Student: The target is HPr, a phosphocarrier protein from Actinomycetes.

Its sequence: MAERRVKVGSSVGLHARPANLFCSAAKQQPAKVTIGTADGERGPVDAASILSVMGLGVRSGEEVVLTSSDDADGETAVATLADLLVRDLDSAPA

The starting minibinder, 66 residues long: SLREFREALRDVLKGEPRAALKEMQKARRQIARAIKSPRRRRMLLAMTDHYIRKAKRRVREHGDNN

The two are predicted to dock like this:
Amino acid sequence: MAERRVKVGSSVGLHARPANLFCSAAKQQPAKVTIGTADGERGPVDAASILSVMGLGVRSGEEVVLTSSDDADGETAVATLADLLVRDLDSAPA
Amino acid sequence: SLREFREALRDVLKGEPRAALKEMQKARRQIARAIKSPRRRRMLLAMTDHYIRKAKRRVREHGDNN
Repeated sequence: MAERRVKVGSSVGLHARPANLFCSAAKQQPAKVTIGTADGERGPVDAASILSVMGLGVRSGEEVVLTSSDDADGETAVATLADLLVRDLDSAPA
Repeated sequence: SLREFREALRDVLKGEPRAALKEMQKARRQIARAIKSPRRRRMLLAMTDHYIRKAKRRVREHGDNN
């Protein structure tokens, strides 16, 4: 199982704007990704579902776990999404 | 926040009625399973159920064209 742990870099957490960017990226990945909080209290949910991701209520600096299939597509998907999450999506460079 | 969650539900409702219903029902199942806090889960599910009712109504209004 492909897995990445990442602390959310967005200064305001994974709210509507950053969540939309994240979910859009998740829909474009070659494999399905699930996201949950590292403490296991919320999730895992489909990373491509804006409603499910918003329901998690991930805060700034909170650690999440991204999980996908144990193959090249899954590794690519979790790596791409983890890299996106570590950035401050509200102030990400062009 | 619950305000942002409601906004997301409203945005989904603006789409095609059957797709909106399907997406909301999927989210309902995931939230019911994934959120361990009973208070937070109950609040999210109540709000989601409200919008599911709206989506079902829209499917009926549009799904009868066949």

Where do they meet?

Tutor: At a helical patch of the target, comprising I50, L51, S52, M54, G55 and L56, flanked by loop residues including H15, G40 through D46, and S49. The binder brings three helices and the loop between its second and third. All structures and outcomes here are computed, not measured.

Student: Classify the predicted effect of E4M on affinity: enhancing, neutral, or detrimental?

Tutor: Enhancing. Position 4, in the binder's first helix, rests against target H15 before and after the swap. Methionine's flexible, nonpolar chain may cover the histidine ring better than a charged glutamate. This variant becomes the parent, the design that further swaps build on.

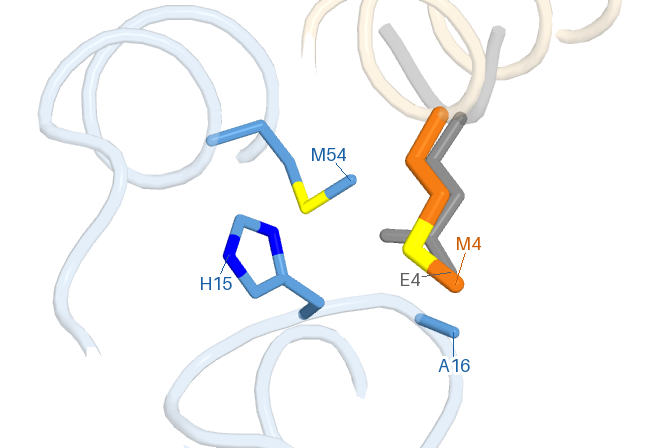
E4M near target H15, A16 and M54, with the old side chain gray, the new one orange and target residues blue. The close-ups each come from a single predicted structure, whose polar contacts are dashed; the discussion ignores those that don't recur across predictions.

Student: Estimate whether K14G/L44Q improves, impairs, or maintains binding.

Tutor: Likely impairs, so the parent stays. Binder position 14 has no lasting target contact either way. In the third helix, L44 lies against target G55, whereas glutamine hydrogen-bonds to its backbone, and binder I35 loses target L56. Reduced nonpolar cover or a glycine loosening the first helix could be responsible.

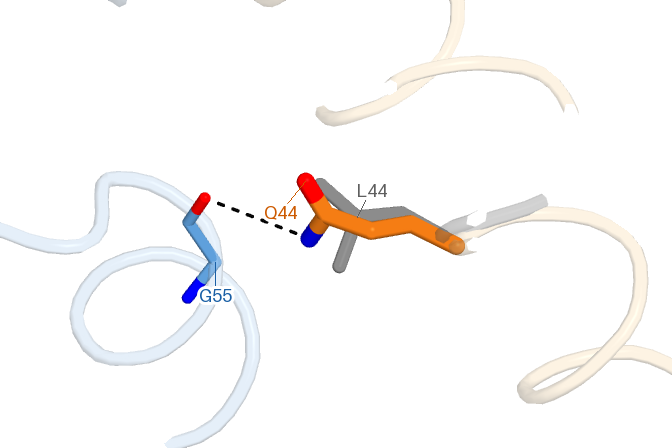
L44Q beside target G55.

Student: Rate L9I: helps, hurts, or neutral?

Tutor: It is predicted to hurt badly. Both side chains reach from the first helix to target L51, so the contacts don't explain the drop. Isoleucine branches next to the backbone, which may suit this helix or its fit against L51 less well.

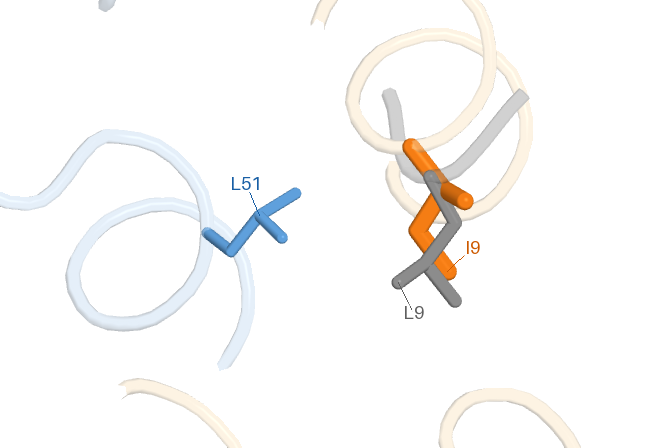
L9I beside target L51.

Student: Weaker or stronger: the binder with A8W?

Tutor: Much weaker in the predictions. A8, in the first helix, touches target M54, but with tryptophan the binder cannot be placed reliably. The large, rigid ring probably lacks room.

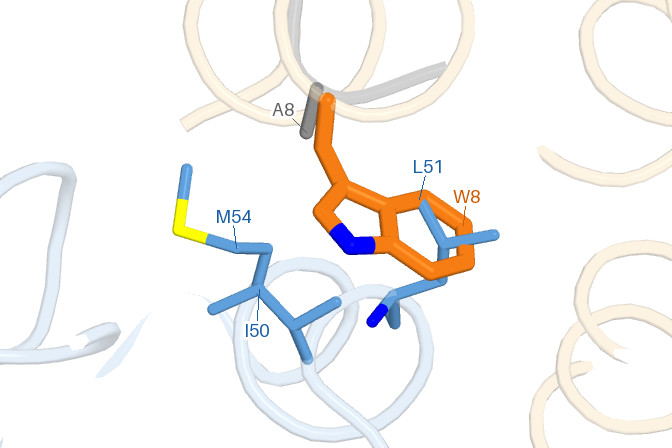
A8W laid onto the parent's pose, with target I50, L51 and M54.

Student: How would you classify the predicted effect of K36T?

Tutor: Detrimental. Binder K36, in the loop, lies along target E41, and their backbones share a hydrogen bond. Threonine keeps that bond and adds hydrogen bonding to E41's backbone and side chain, but gives up the packing. Lysine's long chain and positive charge may be worth more beside a glutamate.

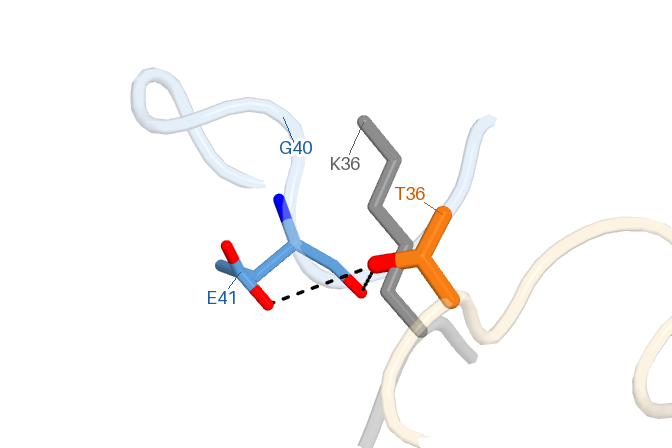
K36T with target G40 and E41.

Student: What is your estimate for binding with V12I?

Tutor: Likely impaired. Either residue meets target L51 from the first helix, so the contacts offer no clear cause. Perhaps the extra carbon crowds a spot that valine already fills.

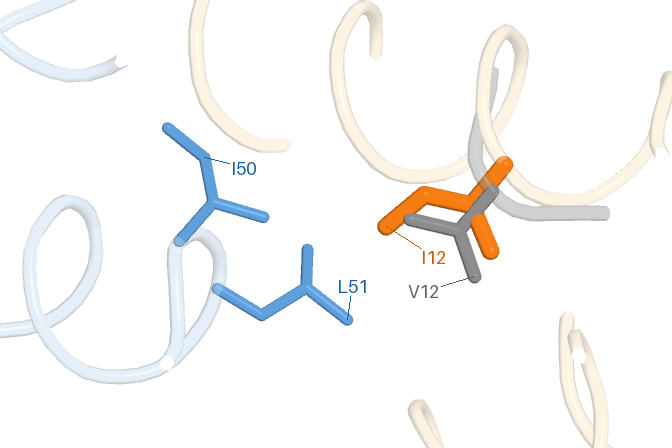
V12I near target I50 and L51.

Student: Does E23K/I35L help, hurt, or neither?

Tutor: It hurts greatly, by prediction, and leaves no trustworthy binding arrangement. In the parent, E23 on the second helix only grazes target S49 and L51, while I35 in the loop nestles against target R42 and L56. One swap reverses a charge and the other reshapes a nonpolar contact, and I can't separate their effects.

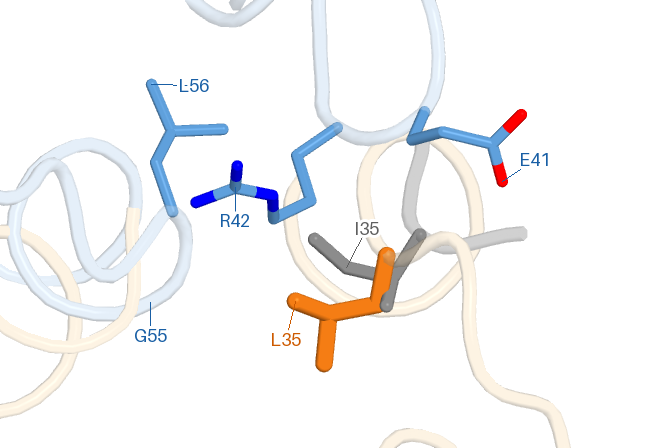
I35L laid onto the parent's pose, with target E41, R42, G55 and L56.

Student: Is the binder with V12G/A34N expected to be weaker or stronger?

Tutor: Far weaker. Glycine at 12 gives up the contact with target L51. At the end of the second helix, N34 keeps alanine's packing and backbone bond with target G43, and also touches P44 and bonds to its backbone. Meanwhile, binder I35 loses target L56. Uncovering L51 is a plausible cost, though either swap could contribute.

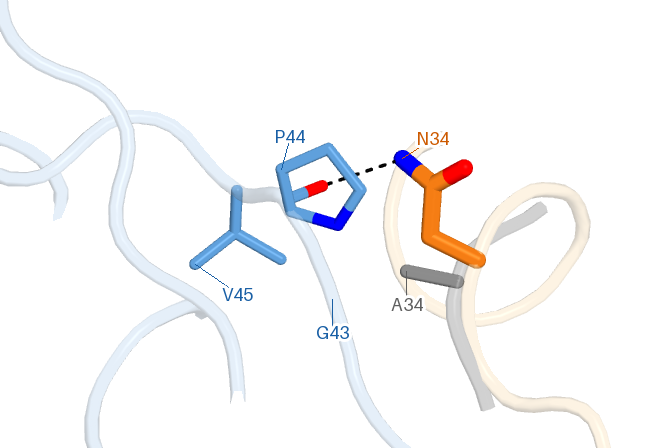
A34N with target G43, P44 and V45.

Student: Classify A34I for predicted affinity.

Tutor: Strongly detrimental, with no dependable placement of the binder. A34 sits close enough to target G43 for their backbones to hydrogen-bond. A bulky, branched side chain probably obstructs that approach.

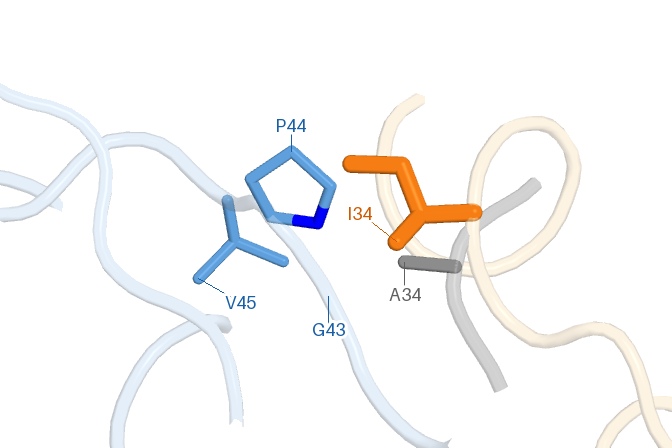
A34I laid onto the parent's pose, with target G43, P44 and V45.

Student: Would you expect M4E/Q30E to improve, impair, or maintain binding?

Tutor: Likely maintain, so the parent is unchanged. Position 4 still touches target H15. In the second helix, E30 keeps glutamine's contacts with target V45, D46 and S52, including the bond to D46's backbone, and adds a hydrogen bond to S52. Since going back to E4 undoes an earlier gain, E30 may be compensating.

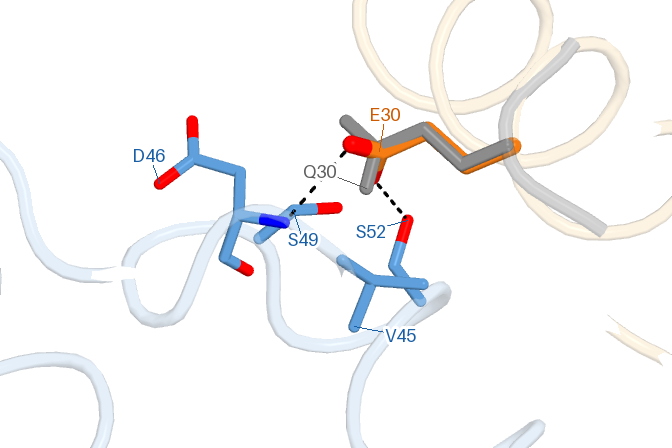
Q30E with target V45, D46, S49 and S52.

Student: How do you rate K26H/Q30E?

Tutor: It is predicted to help. Binder K26, also in the second helix, trades its packing and salt bridge with target D46 for a histidine hydrogen bond. E30 again bonds to target S52, whose hydroxyl is a good partner for a carboxylate, although D46's like charge is close. This pair alone can't show which swap matters. It joins M4 in the new parent.

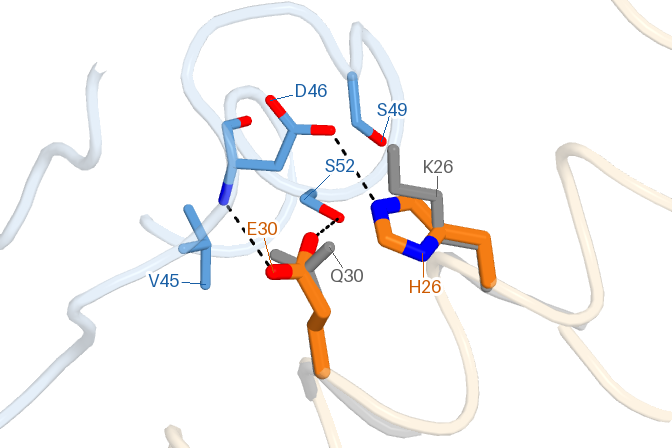
K26H/Q30E with target V45, D46, S49 and S52.

Student: Weaker or stronger with M4L?

Tutor: Neither, as modelled. Leucine meets target H15 as methionine does, suggesting that either nonpolar chain serves. Binder K36 loses a bond to the backbone of target G40, at no evident cost. M4 stays.

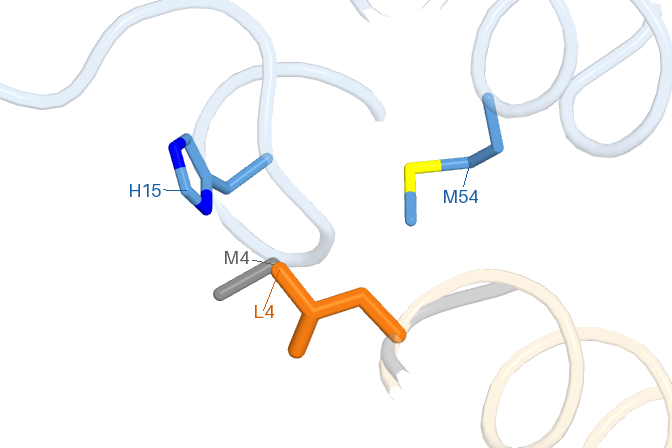
M4L near target H15 and M54.

Student: Is A27G predicted to be enhancing, neutral, or detrimental?

Tutor: Detrimental. A27's methyl group, on the second helix, presses against target L51, while glycine only brushes S49, L51 and S52. Binder E30 also loses its bond to target S52 and its packing against D46. The methyl probably both fills space and steadies the helix.

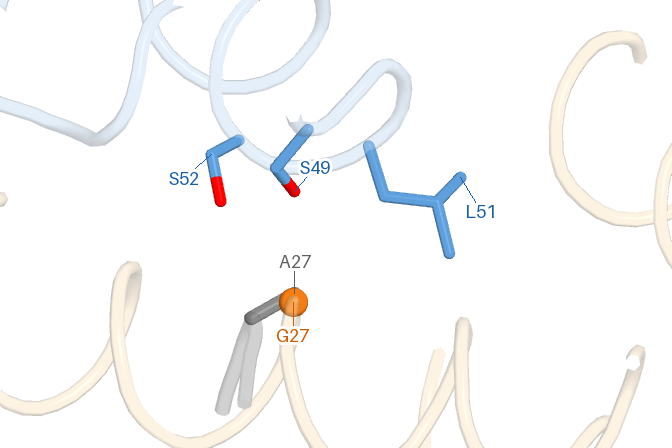
A27G with target S49, L51 and S52.

Student: Estimate what the reversal H26K does to binding.

Tutor: Likely maintains it. Lysine restores the packing and salt bridge with target D46 in place of histidine's hydrogen bond. Elsewhere, binder F5 loses target L51, K36 loses its bond to target G40, and E30's charge no longer sits close to D46. With either residue serving at 26, Q30E probably supplied the earlier gain. The parent keeps H26.

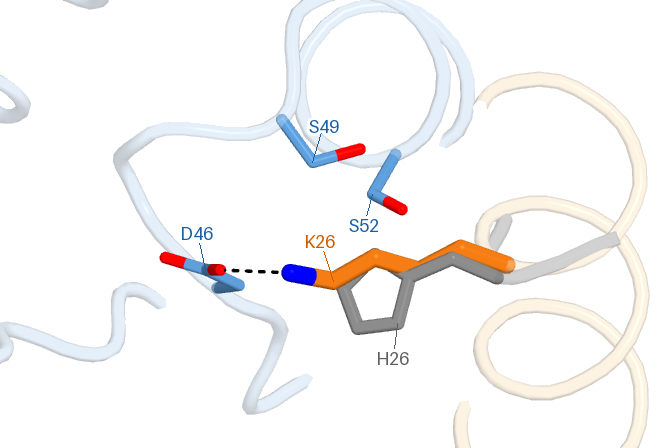
H26K with target D46, S49 and S52.

Student: Helps, hurts, or neutral: R40V?

Tutor: Neutral in the predictions. Binder R40, in the third helix, hydrogen-bonds to the backbone of target G55, and valine makes no sustained contact. That bond seems dispensable, perhaps because water can replace it. With nothing gained, R40 remains.

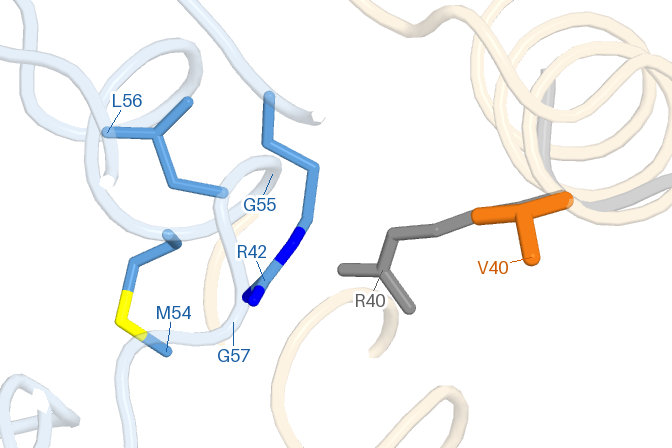
R40V with target R42, M54, G55, L56 and G57.

Student: Does A8Q make the predicted binding weaker or stronger?

Tutor: Neither, and A8 stays. Glutamine extends alanine's contact with target M54 to I50 and L51, while binder M24 loses L51. So position 8 accepts a longer residue, perhaps because glutamine can bend where tryptophan's ring cannot.

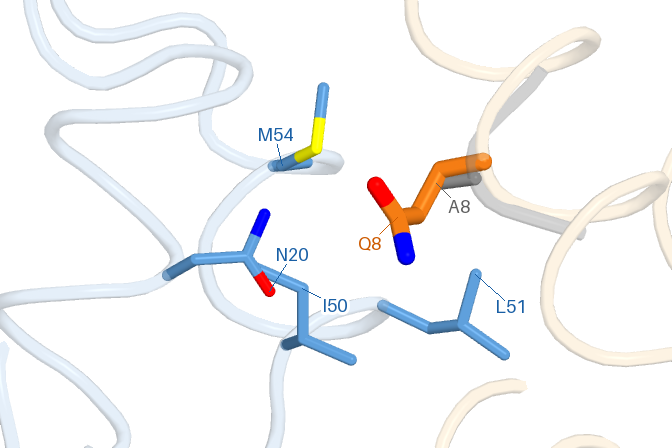
A8Q with target N20, I50, L51 and M54.

Student: Classify the computed effect of F5V/A27Y.

Tutor: Severely detrimental. F5, in the first helix, spans target L51, M54 and G55, but valine reaches only M54. Y27 keeps L51 and adds S52, while binder M24 loses L51, E30 stops packing against S52, and R33 loses its bond to the backbone of target P44. A gap at 5, crowding at 27, or both could explain it.

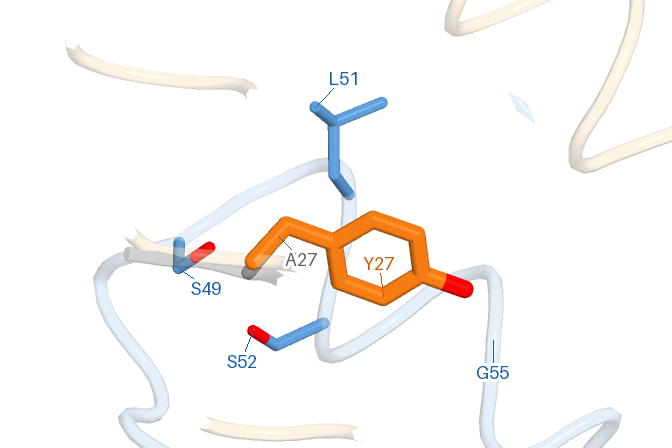
A27Y with target S49, L51, S52 and G55.

Student: And your estimate for E30F/L44F?

Tutor: It likely impairs binding a great deal. F30 still touches target V45 and D46, but its ring cannot reproduce the hydrogen bonds to S52 and the D46 backbone. F44 meets target G55 as leucine did. Binder R33 and R40 lose their bonds to the target backbone, and I35 loses target R42. I suspect the missing polar group at 30, though added bulk at 44 may share the blame.

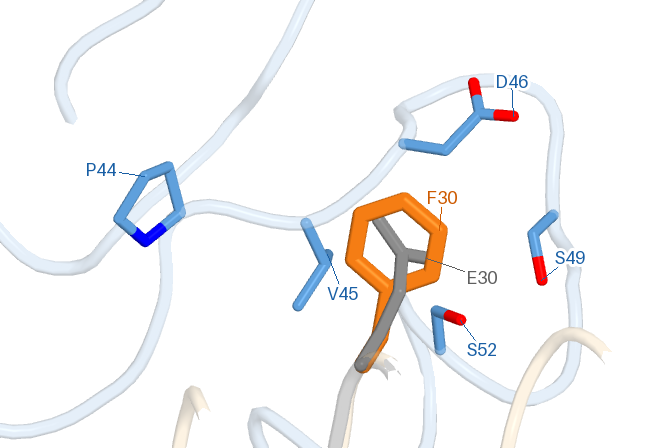
E30F with target P44, V45, D46, S49 and S52.

Student: Rate I35V.

Tutor: It is predicted to hurt, so I35 stays. In this parent, the loop isoleucine leans on target R42, whereas valine merely skims G55. Being one carbon shorter, it seems unable to bridge the distance.

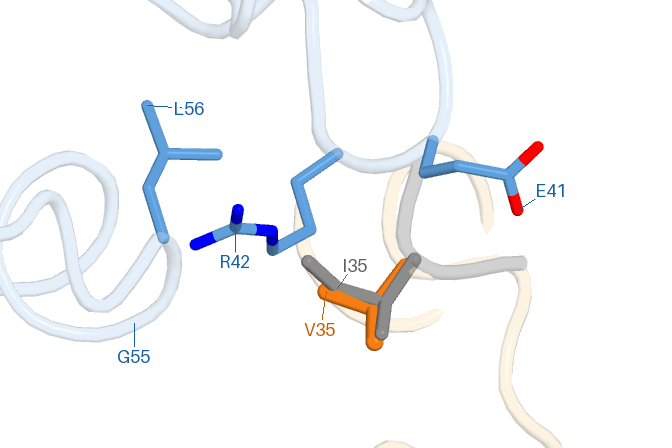
I35V with target E41, R42, G55 and L56.

Student: Which design is best overall?

Tutor: The one carrying E4M/K26H/Q30E. It is predicted to bind far better than the start, with a confidently modelled interface.

Its sequence: SLRMFREALRDVLKGEPRAALKEMQHARREIARAIKSPRRRRMLLAMTDHYIRKAKRRVREHGDNN

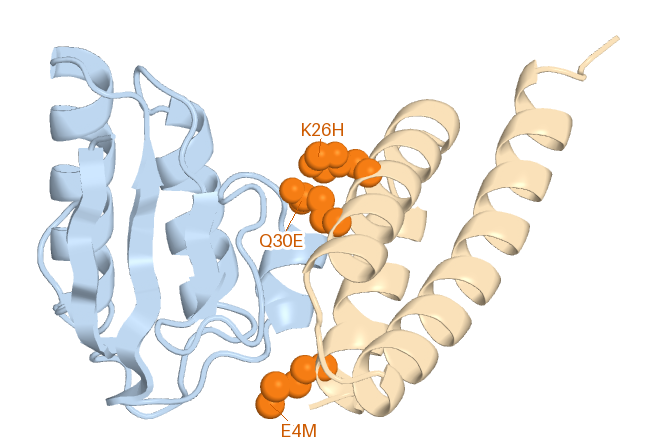
The final complex, with the target pale blue, the binder pale orange and side chains that differ from the start as orange spheres.

Student: What does this target want from a binder?

Tutor: The predictions favor closely fitted nonpolar cover over target L51 and M54, supplied by binder F5, A8, L9, V12, M24 and A27. Shape matters: leucine beats isoleucine at 9, valine beats it at 12, and alanine beats glycine at 27. Beside target H15, position 4 does well with methionine or leucine.

Along the target's loop, they favor glutamate at binder 30, bonding to S52 and the D46 backbone, with histidine or lysine at 26 facing D46. They also favor a small alanine at 34 against G43, isoleucine at 35 against R42, and lysine at 36 along E41. The arginine at 40 is replaceable. Leucine at 44, over target G55, is the cautious choice, since its replacements appear only in paired swaps.

They argue against a large ring at 8, branched bulk at 34, and shortening 27 or 35. More tentatively, they disfavor shrinking 5 or 12 and placing aromatics at 27 or 30. Extra hydrogen bonds alone are a poor guide, since several variants that gain them lose packing and are predicted to bind more weakly.